# Side-chain swaps in a minibinder against a Microbacterium glutamine amidotransferase

The starting design was a 71-residue minibinder, three helices and a tail, directed against a putative glutamine amidotransferase from Microbacterium.

Target sequence: MPTAALFHIRDTRPDAPHYQDLLDELNAGAMTALRDAGWHAQLHAATEHPLDDLLGAARSADVVVILGGEDVDPRTYGTTDSRPDWTPYDTAADEAQLAIIRDTAAAGRPLLGICRGMQLVNVAFGGTLHQHIDGHRGSRSAPFVATEVRFDRPDPISTAGDHLCSHHQSVDRLGEGLDATARAADGTVEAVRHRELPVWAYQWHLEHRRSAARQLVPAMAALRASVRTGEASDRS

Starting design: GEVRRRLLGQAKELRARFADLSPRLRRLLSEAIRALEENTDESPETERRLAALARRALHAVGAEQGLYSIN

A model of the two together, with the target as the first chain:
């Protein structure tokens, strides 16, 4: 049974129950779809456990997943914070999740970044983010928009339904070793892959309940298969 | 200090900007504003605690009023 370690920011937000419900629905979409596909999947809160325990969980998994959530602190990518203080981020979560990404990638272990997770992948490799963009989120009552995404190479999920976006940050300068593999019509980077490491990331919510069976599950399977040994050729 | 004054200004801005905040969110902002205005201790520990309290209120309003998305 393949194992997945999924990392989100925190388990509860008592002061933001509607936002918490939205994230709970996305996390449940990921967990249900992976378990239905035969994965042993475990969800970990990056701010609620010692870093050594989080790294241990990541190192024991077949695939590591970094989930969506609050904004990334601009100080993590060397930019002066110019946004109002009501824009939520959690610097401790950023630091823990960056450490998980770097540890996993350095060992050549497979990692998937989703939404915020893609942004953190980019930052982990030295890239930067646009602190705000328009056009990639819906309203408070309907927070997802279907985005047209063009892939410049074959991808396991490039034709697998709608690309449901709900983000207002995006990749600016790509991190070292990363290629942008898909873009929206406005030029926003919607997917990246590392050229040599098994690190894939998507900016939209492929874990959304409407998408997870057709997008998250095939992406996880393909990413895991890309690093399995014994039957695969390394002549690429 | 300057961080306290900035956070206080932003909390008052959100309270004024969103006349229809839920009673819970309005109380959360008002409690943060009161703590920022009334505490005169300028120790680094107190500054950090007040900043954390204020940011929690600001983030809750931002999240619940849809000022940002799930990245």
């Amino acid at each position: 049974m393949p194992t997945a370690a999924l990392f989100h920011i925190r388990d509860t937000r008592p002061d933001a129950p509607h936002y918490q419900d939205l994230l709970d629905e996305l996390n449940a979409g990921a967990m249900t779809a992976l378990r239905d596909a035969g994965w042993h999947a475990q969800l970990h809160a990056a701010t609620e456990h010692p870093l050594d325990d989080l790294l241990g969980a990541a190192r024991s998994a077949d695939v590591v997943v970094i989930l969506g959530g609050e904004d990334v602190d601009p100080r993590t990518y060397g930019t002066t914070d110019s946004r109002p203080d009501w824009t939520p981020y959690d610097t401790a979560a950023d630091e823990a999740q960056l450490a998980i990404i770097r540890d996993t990638a350095a060992a050549g272990r497979p990692l998937l970044g989703i939404c915020r997770g893609m942004q953190l992948v980019n930052v982990a490799f030295g890239g930067t983010l646009h602190q705000h963009i328009d056009g990639h989120r819906g309203s408070r009552s309907a927070p997802f928009v279907a985005t047209e995404v063009r892939f410049d190479r074959p991808d396991p999920i490039s034709t697998a339904g709608d690309h449901l976006c709900s983000h207002h940050q995006s990749v600016d300068r790509l991190g070292e070793g990363l290629d942008a593999t898909a873009r929206a019509a406005d030029g926003t980077v919607e997917a990246v892959r590392h050229r040599e490491l098994p690190v894939w990331a998507y900016q939209w919510h492929l874990e959304h309940r409407r998408s997870a069976a057709r997008q998250l599950v095939p992406a996880m399977a393909a990413l895991r298969a890309s690093v399995r040994t014994g039957e695969a050729s390394d002549r690429s | 200090g300057e961080v306290r004054r900035r956070l206080l200004g932003q909390a008052k801005e959100l309270r004024a900007r969103f006349a229809d905040l839920s009673p819970r969110l309005r109380r959360l902002l008002s409690e943060a504003i009161r703590a920022l205005e009334e505490n005169t201790d300028e120790s680094p520990e107190t500054e950090r605690r007040l900043a954390a309290l204020a940011r929690r209120a600001l983030h809750a309003v931002g999240a619940e009023q849809g000022l940002y998305s799930i990245n």

The binder's first and third helices enclosed Asp85 and Trp86 of a target loop, and the third also lay against target residues Asp15 to Tyr19. In the tail, Ile70 rested among the target's Leu22, Leu23 and Leu26, while Asn71 reached its Asp71, Arg116 and Gln169. All structures and outcomes here are model predictions, unverified by experiment.

## Step 1: S69G

The predicted affinity of the S69G variant was much higher than that of the starting design. In the tail, Ser69 had touched target Arg137 and His167 and hydrogen-bonded to the backbone of His167 and His168. Glycine instead bonded through its own backbone to target Tyr19. Its small size and flexibility may have let the tail settle more comfortably. This variant became the baseline.

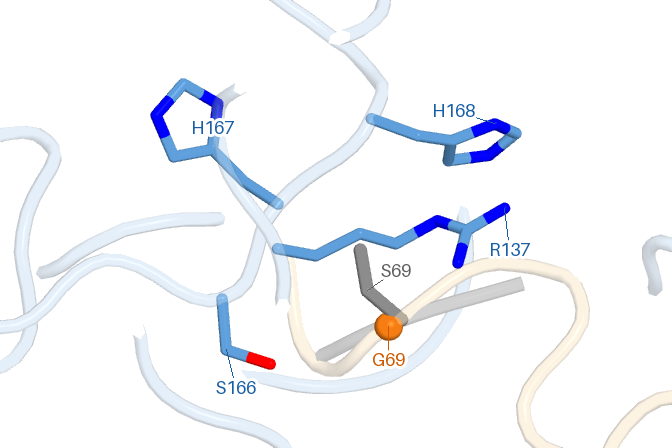
S69G near target Arg137, His167 and His168, with the old side chain gray, the new residue orange and target residues blue. Dashes in these pictures mark polar contacts in a single prediction; the text goes by what most predictions agree on, which may be fewer bonds.

## Step 2: Y68W

In terms of modelled binding, Y68W was a step backward, and it was dropped. Tryptophan met the same target residues as the tail's tyrosine: Tyr19, Glu70, Thr87, Pro88 and His168. However, binder Gly69 lost its bond to target Tyr19, suggesting that in this setting the larger ring disturbed the adjoining backbone.

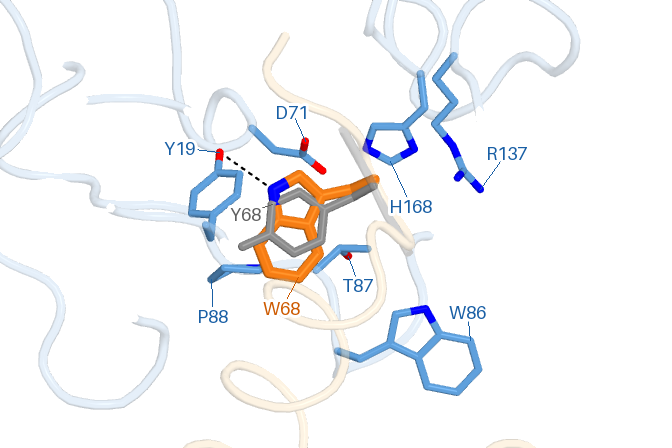
Y68W among target Tyr19, Trp86, Pro88 and His168.

## Step 3: L25S, E64D, Y68F and N71I

With L25S, E64D, Y68F and N71I, the computed grip loosened greatly, and no reliable placement emerged. Binder Leu25, in helix 2, had only grazed target Asp15. The other swaps shortened Glu64, which had bonded to the target backbone at His18 and Tyr19, removed the hydroxyl of Tyr68, and eliminated the hydrogen-bonding amide of Asn71. No single swap could be blamed, and none was kept.

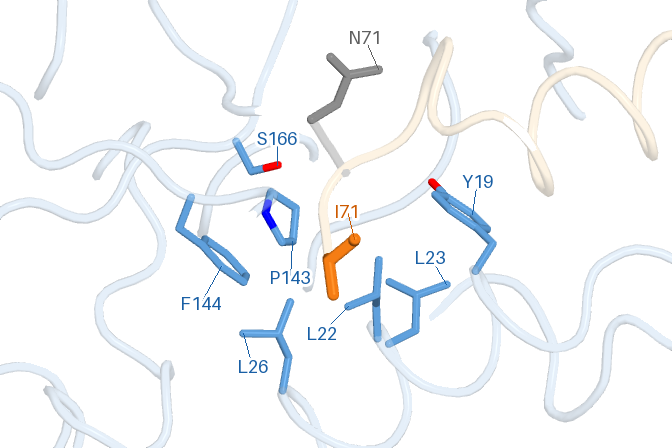
N71I, overlaid on the baseline pose, with target Tyr19, Leu22, Leu23 and Phe144.

## Step 4: H59R

Predicted affinity was far lower with H59R, so the baseline stood. In helix 3, His59 had lain against target Trp86 and Pro88 and bonded to the backbone of Asp85. The longer arginine kept that packing but bonded to target Tyr89 instead, while binder Arg24 and Arg56 lost contacts with target Asp15. Those losses may have outweighed the new bond.

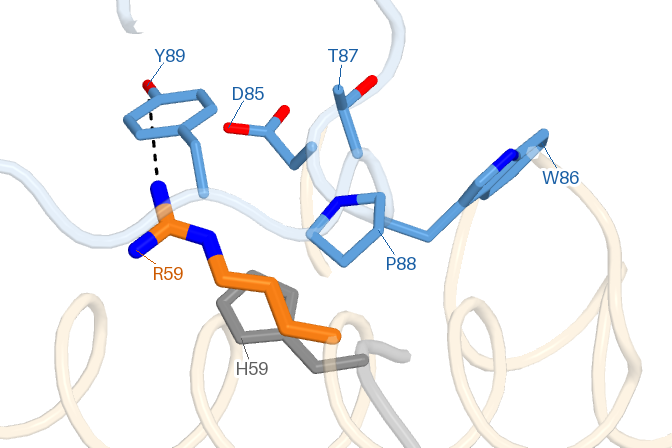
H59R beside target Asp85, Trp86, Pro88 and Tyr89.

## Step 5: R56Q

R56Q was a large setback for modelled binding and was discarded. Arg56, in helix 3, had formed a salt bridge with target Asp15, whereas neutral glutamine offered only a hydrogen bond. Binder Glu64 also lost contacts with target Ala16 and Tyr19, so the charge pair probably helped position this helix in the baseline.

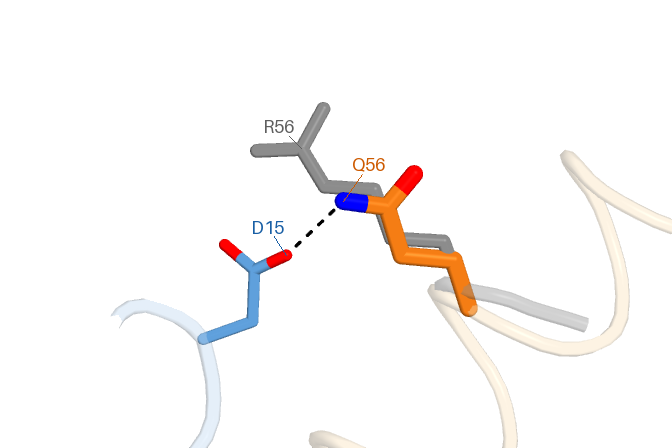
R56Q beside target Asp15.

## Step 6: E64K

The expected grip of the E64K variant weakened sharply, and glutamate stayed. Near the end of helix 3, Glu64 had rested on target Ala16, Pro17 and His18 and bonded to the backbone of His18 and Tyr19. Lysine gave up these contacts and lay against target Arg140, where the two positive charges presumably repelled each other.

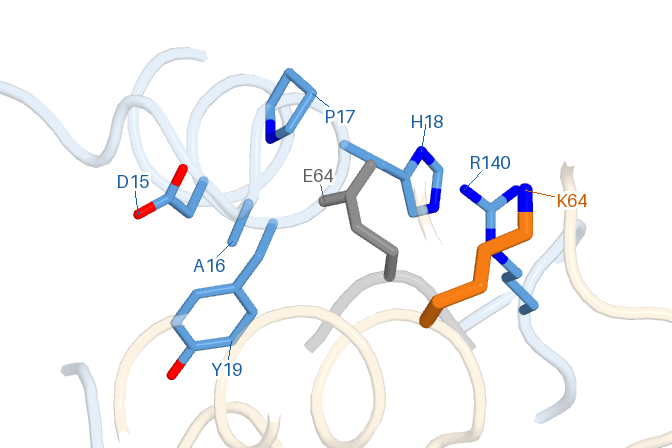
E64K near target Ala16, His18, Tyr19 and Arg140.

## Step 7: Q10E, N39T, H59R and Y68W

Together, Q10E, N39T, H59R and Y68W raised the predicted affinity, and all four entered the baseline. In helix 1, Glu10 kept glutamine's packing against target Asp85 and Trp86, although it brought a like charge close to Asp85. Loop position 39 made no lasting target contact before or after.

This time Arg59 preserved histidine's bond to the target's Asp85 backbone. Trp68 left target Glu70, Thr87 and His168, reached Ala16 and bonded to the backbone of Trp86. Binder Glu64 also gained a salt bridge with target Arg140. Since H59R and Y68W had each hurt alone, the gain apparently depended on the combination.

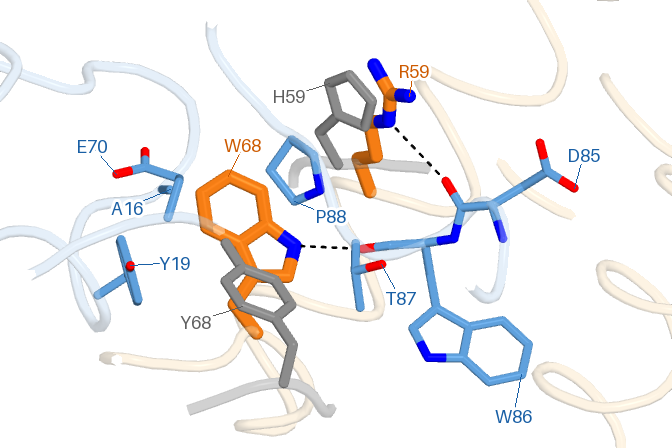
Y68W and H59R with target Ala16, Tyr19, Asp85, Trp86 and Pro88.

## Step 8: E10I, R55L, L58V and N71S

For computed binding, E10I, R55L, L58V and N71S were a major loss, leaving no dependable pose, and were not retained. Aliphatic side chains replaced binder Glu10 and Arg55, which had engaged target Asp85 by a hydrogen bond and a salt bridge. Leu58, against target Trp86, and Asn71, bonded to target Asp71, were both shortened. Their separate effects remained unresolved.

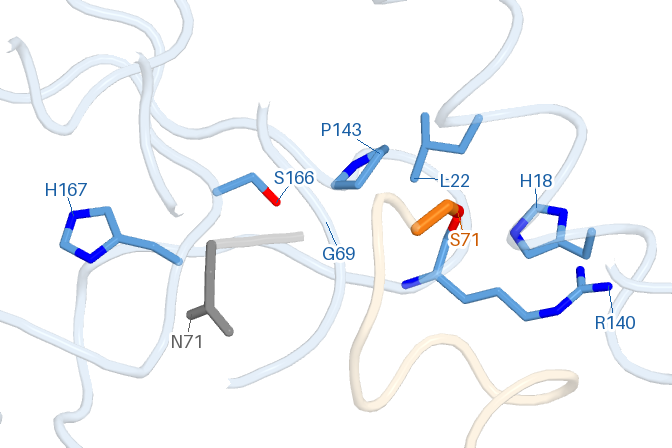
N71S, overlaid on the baseline pose, with target Leu22, Gly69, Ser166 and His167.

## Step 9: E64Y

The predicted affinity of E64Y fell far below that of the baseline, which was kept. Binder Glu64 had paired with target Arg140, but the tyrosine variant could not be placed with confidence. A bulky, neutral ring cannot form that salt bridge, and together with the lysine result this suggested a preference for negative charge.

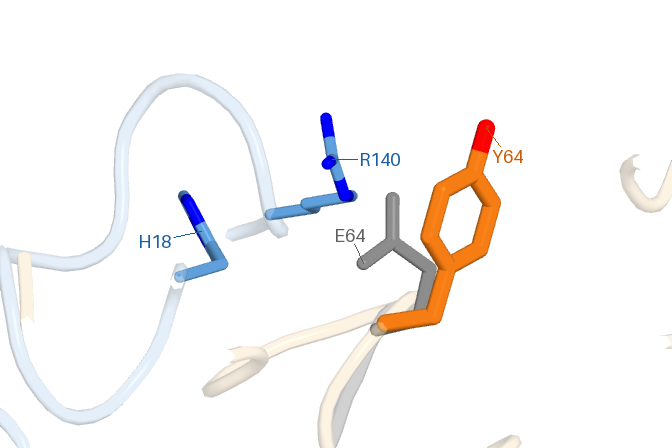
E64Y, overlaid on the baseline pose, near target His18 and Arg140.

## Step 10: E10Q, A63Y, G69F and I70N

The modelled grip slackened greatly with E10Q, A63Y, G69F and I70N, and the set was dropped. The pose shifted. Gln10 engaged target Trp86 but no longer Asp85, Tyr63 extended beyond target Ala16 to Tyr19, Glu70 and Pro88, and Phe69 leaned on target Tyr19. Whereas Ile70 had touched target Leu22, Asn70 entered the polar site around target Asp71 and Gln169. The added contacts evidently did not compensate for the rearrangement.

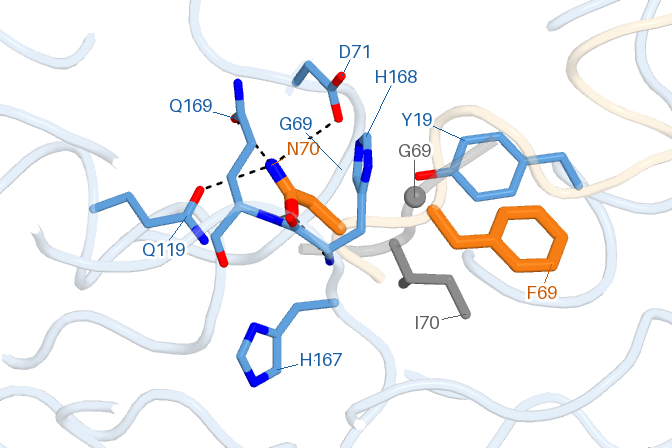
I70N and G69F with target Tyr19, Asp71, His168 and Gln169.

## Step 11: E10Q, S22P, L53I and R59H

E10Q, S22P, L53I and R59H set predicted binding back and were not adopted. Binder positions 22, in a loop, and 53, in helix 3, had no persistent target contact. Gln10 replaced a like-charge approach to target Asp85 with a hydrogen bond, and His59 matched arginine's contacts. These contacts did not explain the decline, although His59 and Trp68 had also fared poorly together in step 2.

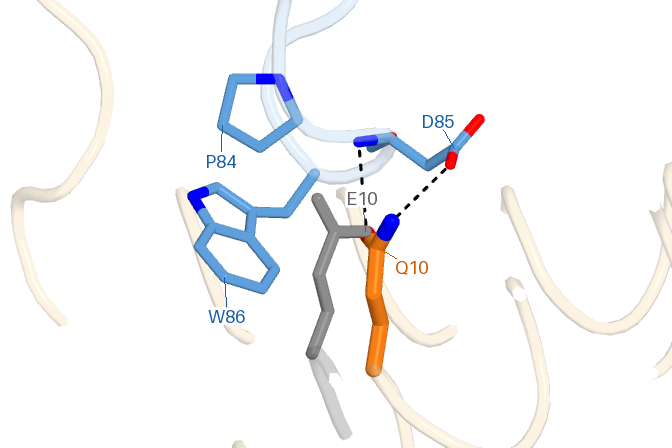
E10Q beside target Pro84, Asp85 and Trp86.

## Step 12: R15Y

The computed grip loosened with R15Y, so arginine remained. Neither residue at this helix 1 position steadily touched the target, yet binder Glu64 lost its salt bridge with target Arg140. The effect was presumably indirect, by a route the contacts did not reveal.

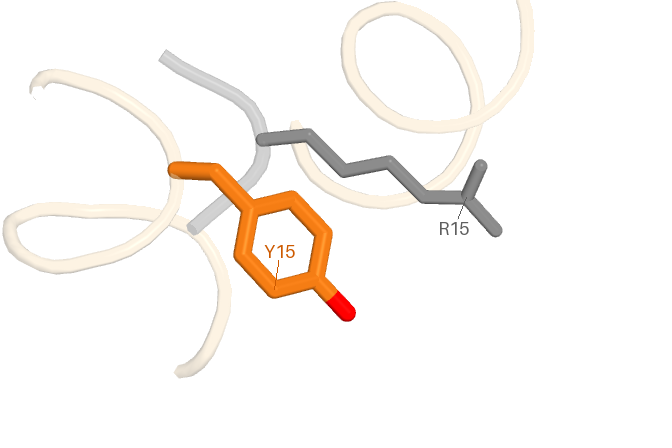
R15Y, with no target residue near enough to be drawn.

## Step 13: G66Y

Expected affinity was much lower for G66Y, which was set aside. In the tail, Gly66 had only brushed target Arg140. Tyrosine lay against target Leu22, Ser139, Arg140 and Pro143 and bonded to Ser166 and the Pro143 backbone. Meanwhile, binder Ala63 and Trp68 left target Ala16, and Glu10 left target Trp86. Accommodating the ring seemed to pull other parts of the interface away.

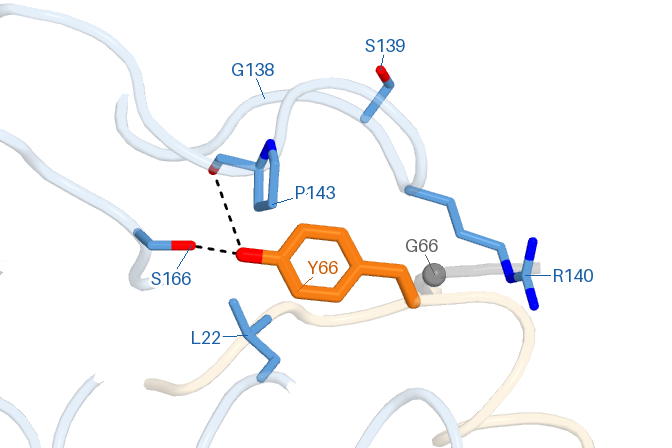
G66Y among target Leu22, Arg140, Pro143 and Ser166.

## Step 14: E10F

In modelled binding, E10F was a large step backward and was rejected. Binder Glu10 had fitted against target Asp85 and Trp86, whereas phenylalanine yielded no trustworthy pose. Glutamate and glutamine could both bond to the Asp85 backbone, so this site probably suited a flexible polar side chain better than a rigid nonpolar ring.

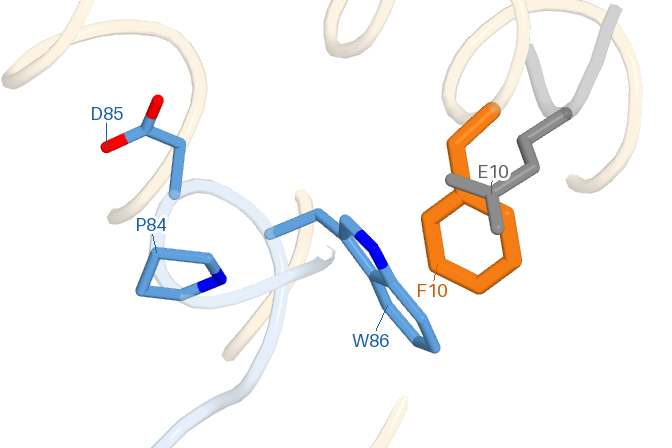
E10F near target Pro84, Asp85 and Trp86.

## Step 15: L58M, W68Y, G69Q and I70Q

With L58M, W68Y, G69Q and I70Q, the predicted grip became far weaker, and the baseline held. Met58 still touched target Trp86, but the pose moved. Tyr68 lost target Ala16 and Tyr19, and Gln69 lay against the latter. Gln70 entered the polar site at target Gln169, while binder Asn71 left target Asp71 and Arg116 for Leu22. As in step 10, a polar residue at position 70 may have drawn the tail out of register, though neither step isolated it.

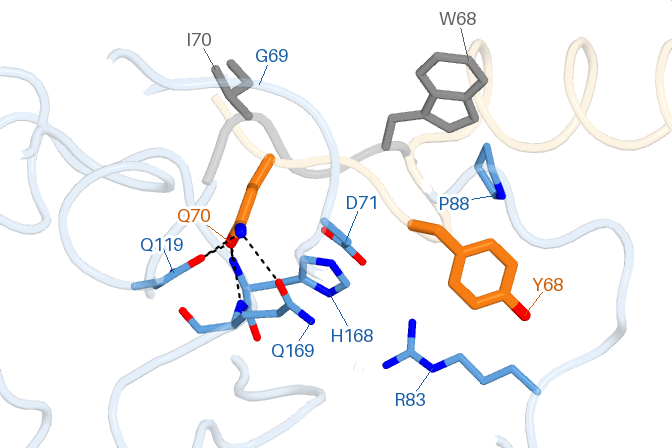
I70Q and W68Y with target Arg83, Pro88, Gln119 and Gln169.

## Step 16: W68Y

Alone, W68Y greatly lowered the computed affinity, and tryptophan was retained. Tyrosine kept target Tyr19 and Pro88 and reached His168, but lost Ala16 and the bond to the Trp86 backbone. The links from binder Glu64 to target Arg140 by salt bridge, and from binder Gly69 to target Tyr19, also broke. This reversed the preference of step 2, implying that the favored ring depended on the other step 7 swaps, perhaps Arg59.

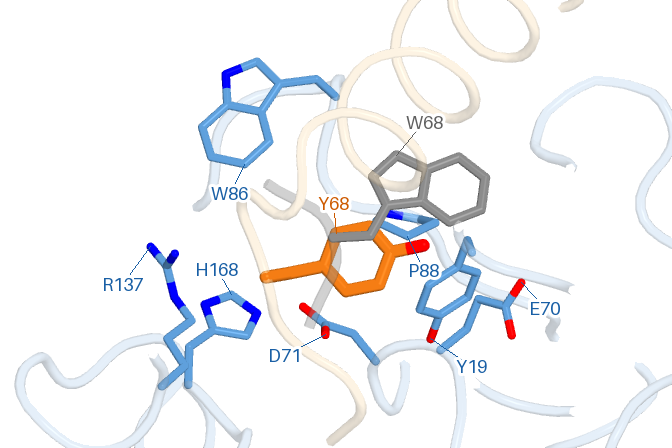
W68Y among target Tyr19, Trp86, Pro88 and His168.

## Step 17: L7H, L58Y, R59V and N71Q

L7H, L58Y, R59V and N71Q were a severe loss for predicted binding and were not carried forward. His7 and Tyr58 kept the leucines' contacts with target Asp85 and Trp86, respectively, and Gln71 stayed in the polar site, adding a bond to target Gln119. Val59, however, touched only target Pro88, and binder Glu10 lost its hold on Asp85 and Trp86. A weaker clasp on that target loop was a plausible cause.

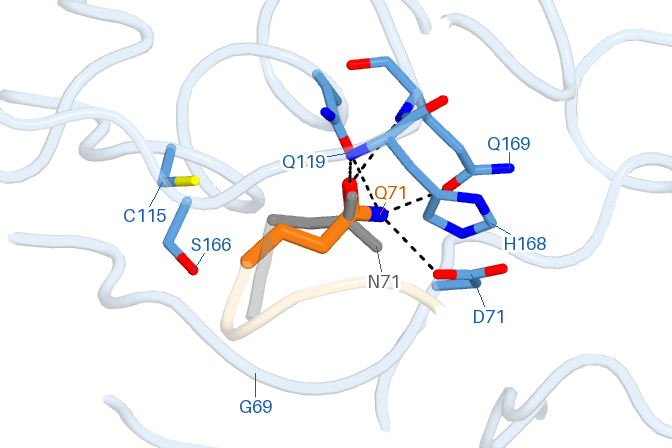
N71Q with target Asp71, Gln119, Ser166 and Gln169.

## The resulting design

The best design was that of step 7, carrying Q10E, N39T, H59R, Y68W and S69G. It was predicted to bind far better than the start, with a confidently modelled interface.

Final sequence: GEVRRRLLGEAKELRARFADLSPRLRRLLSEAIRALEETTDESPETERRLAALARRALRAVGAEQGLWGIN

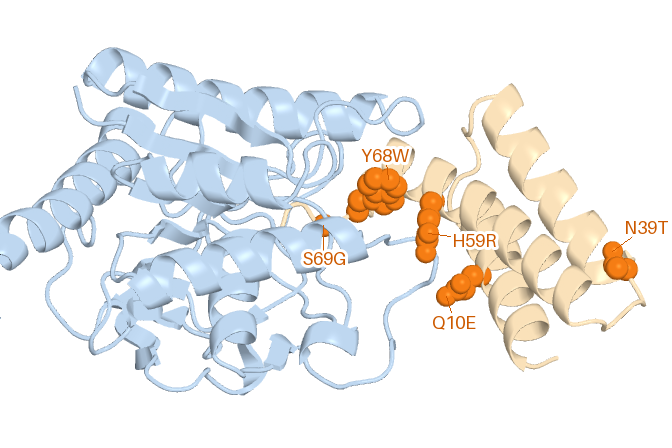
The whole final complex, with the target pale blue, the binder pale orange and side chains that differ from the start as orange spheres.

## What the target wants from a binder

The predictions favored a helical clasp around target Asp85 and Trp86. Binder Arg6 and Arg55 supplied positive charges for the aspartate, while Leu14, Leu58 and Leu67 gave the tryptophan nonpolar neighbors. Binder position 10 suited a polar side chain, and position 64 suited glutamate, within reach of target Arg140. Arginine was preferred to glutamine at position 56, near target Asp15. Arg59 and Trp68 were favored only when introduced together, alongside Glu10 and Thr39.

In the tail, the predictions favored glycine at positions 66 and 69, with S69G the only single swap that helped. The best design also kept nonpolar Ile70 against target Leu22 and the amide of Asn71 beside target Asp71 and Gln169, although those positions were varied only in groups.

The models argued against aromatic rings at binder positions 10, 15, 64 and 66, a positive charge at 64 and, less certainly, polar residues at 70. Extra contacts were not worth having when they displaced the tail or loosened the clasp.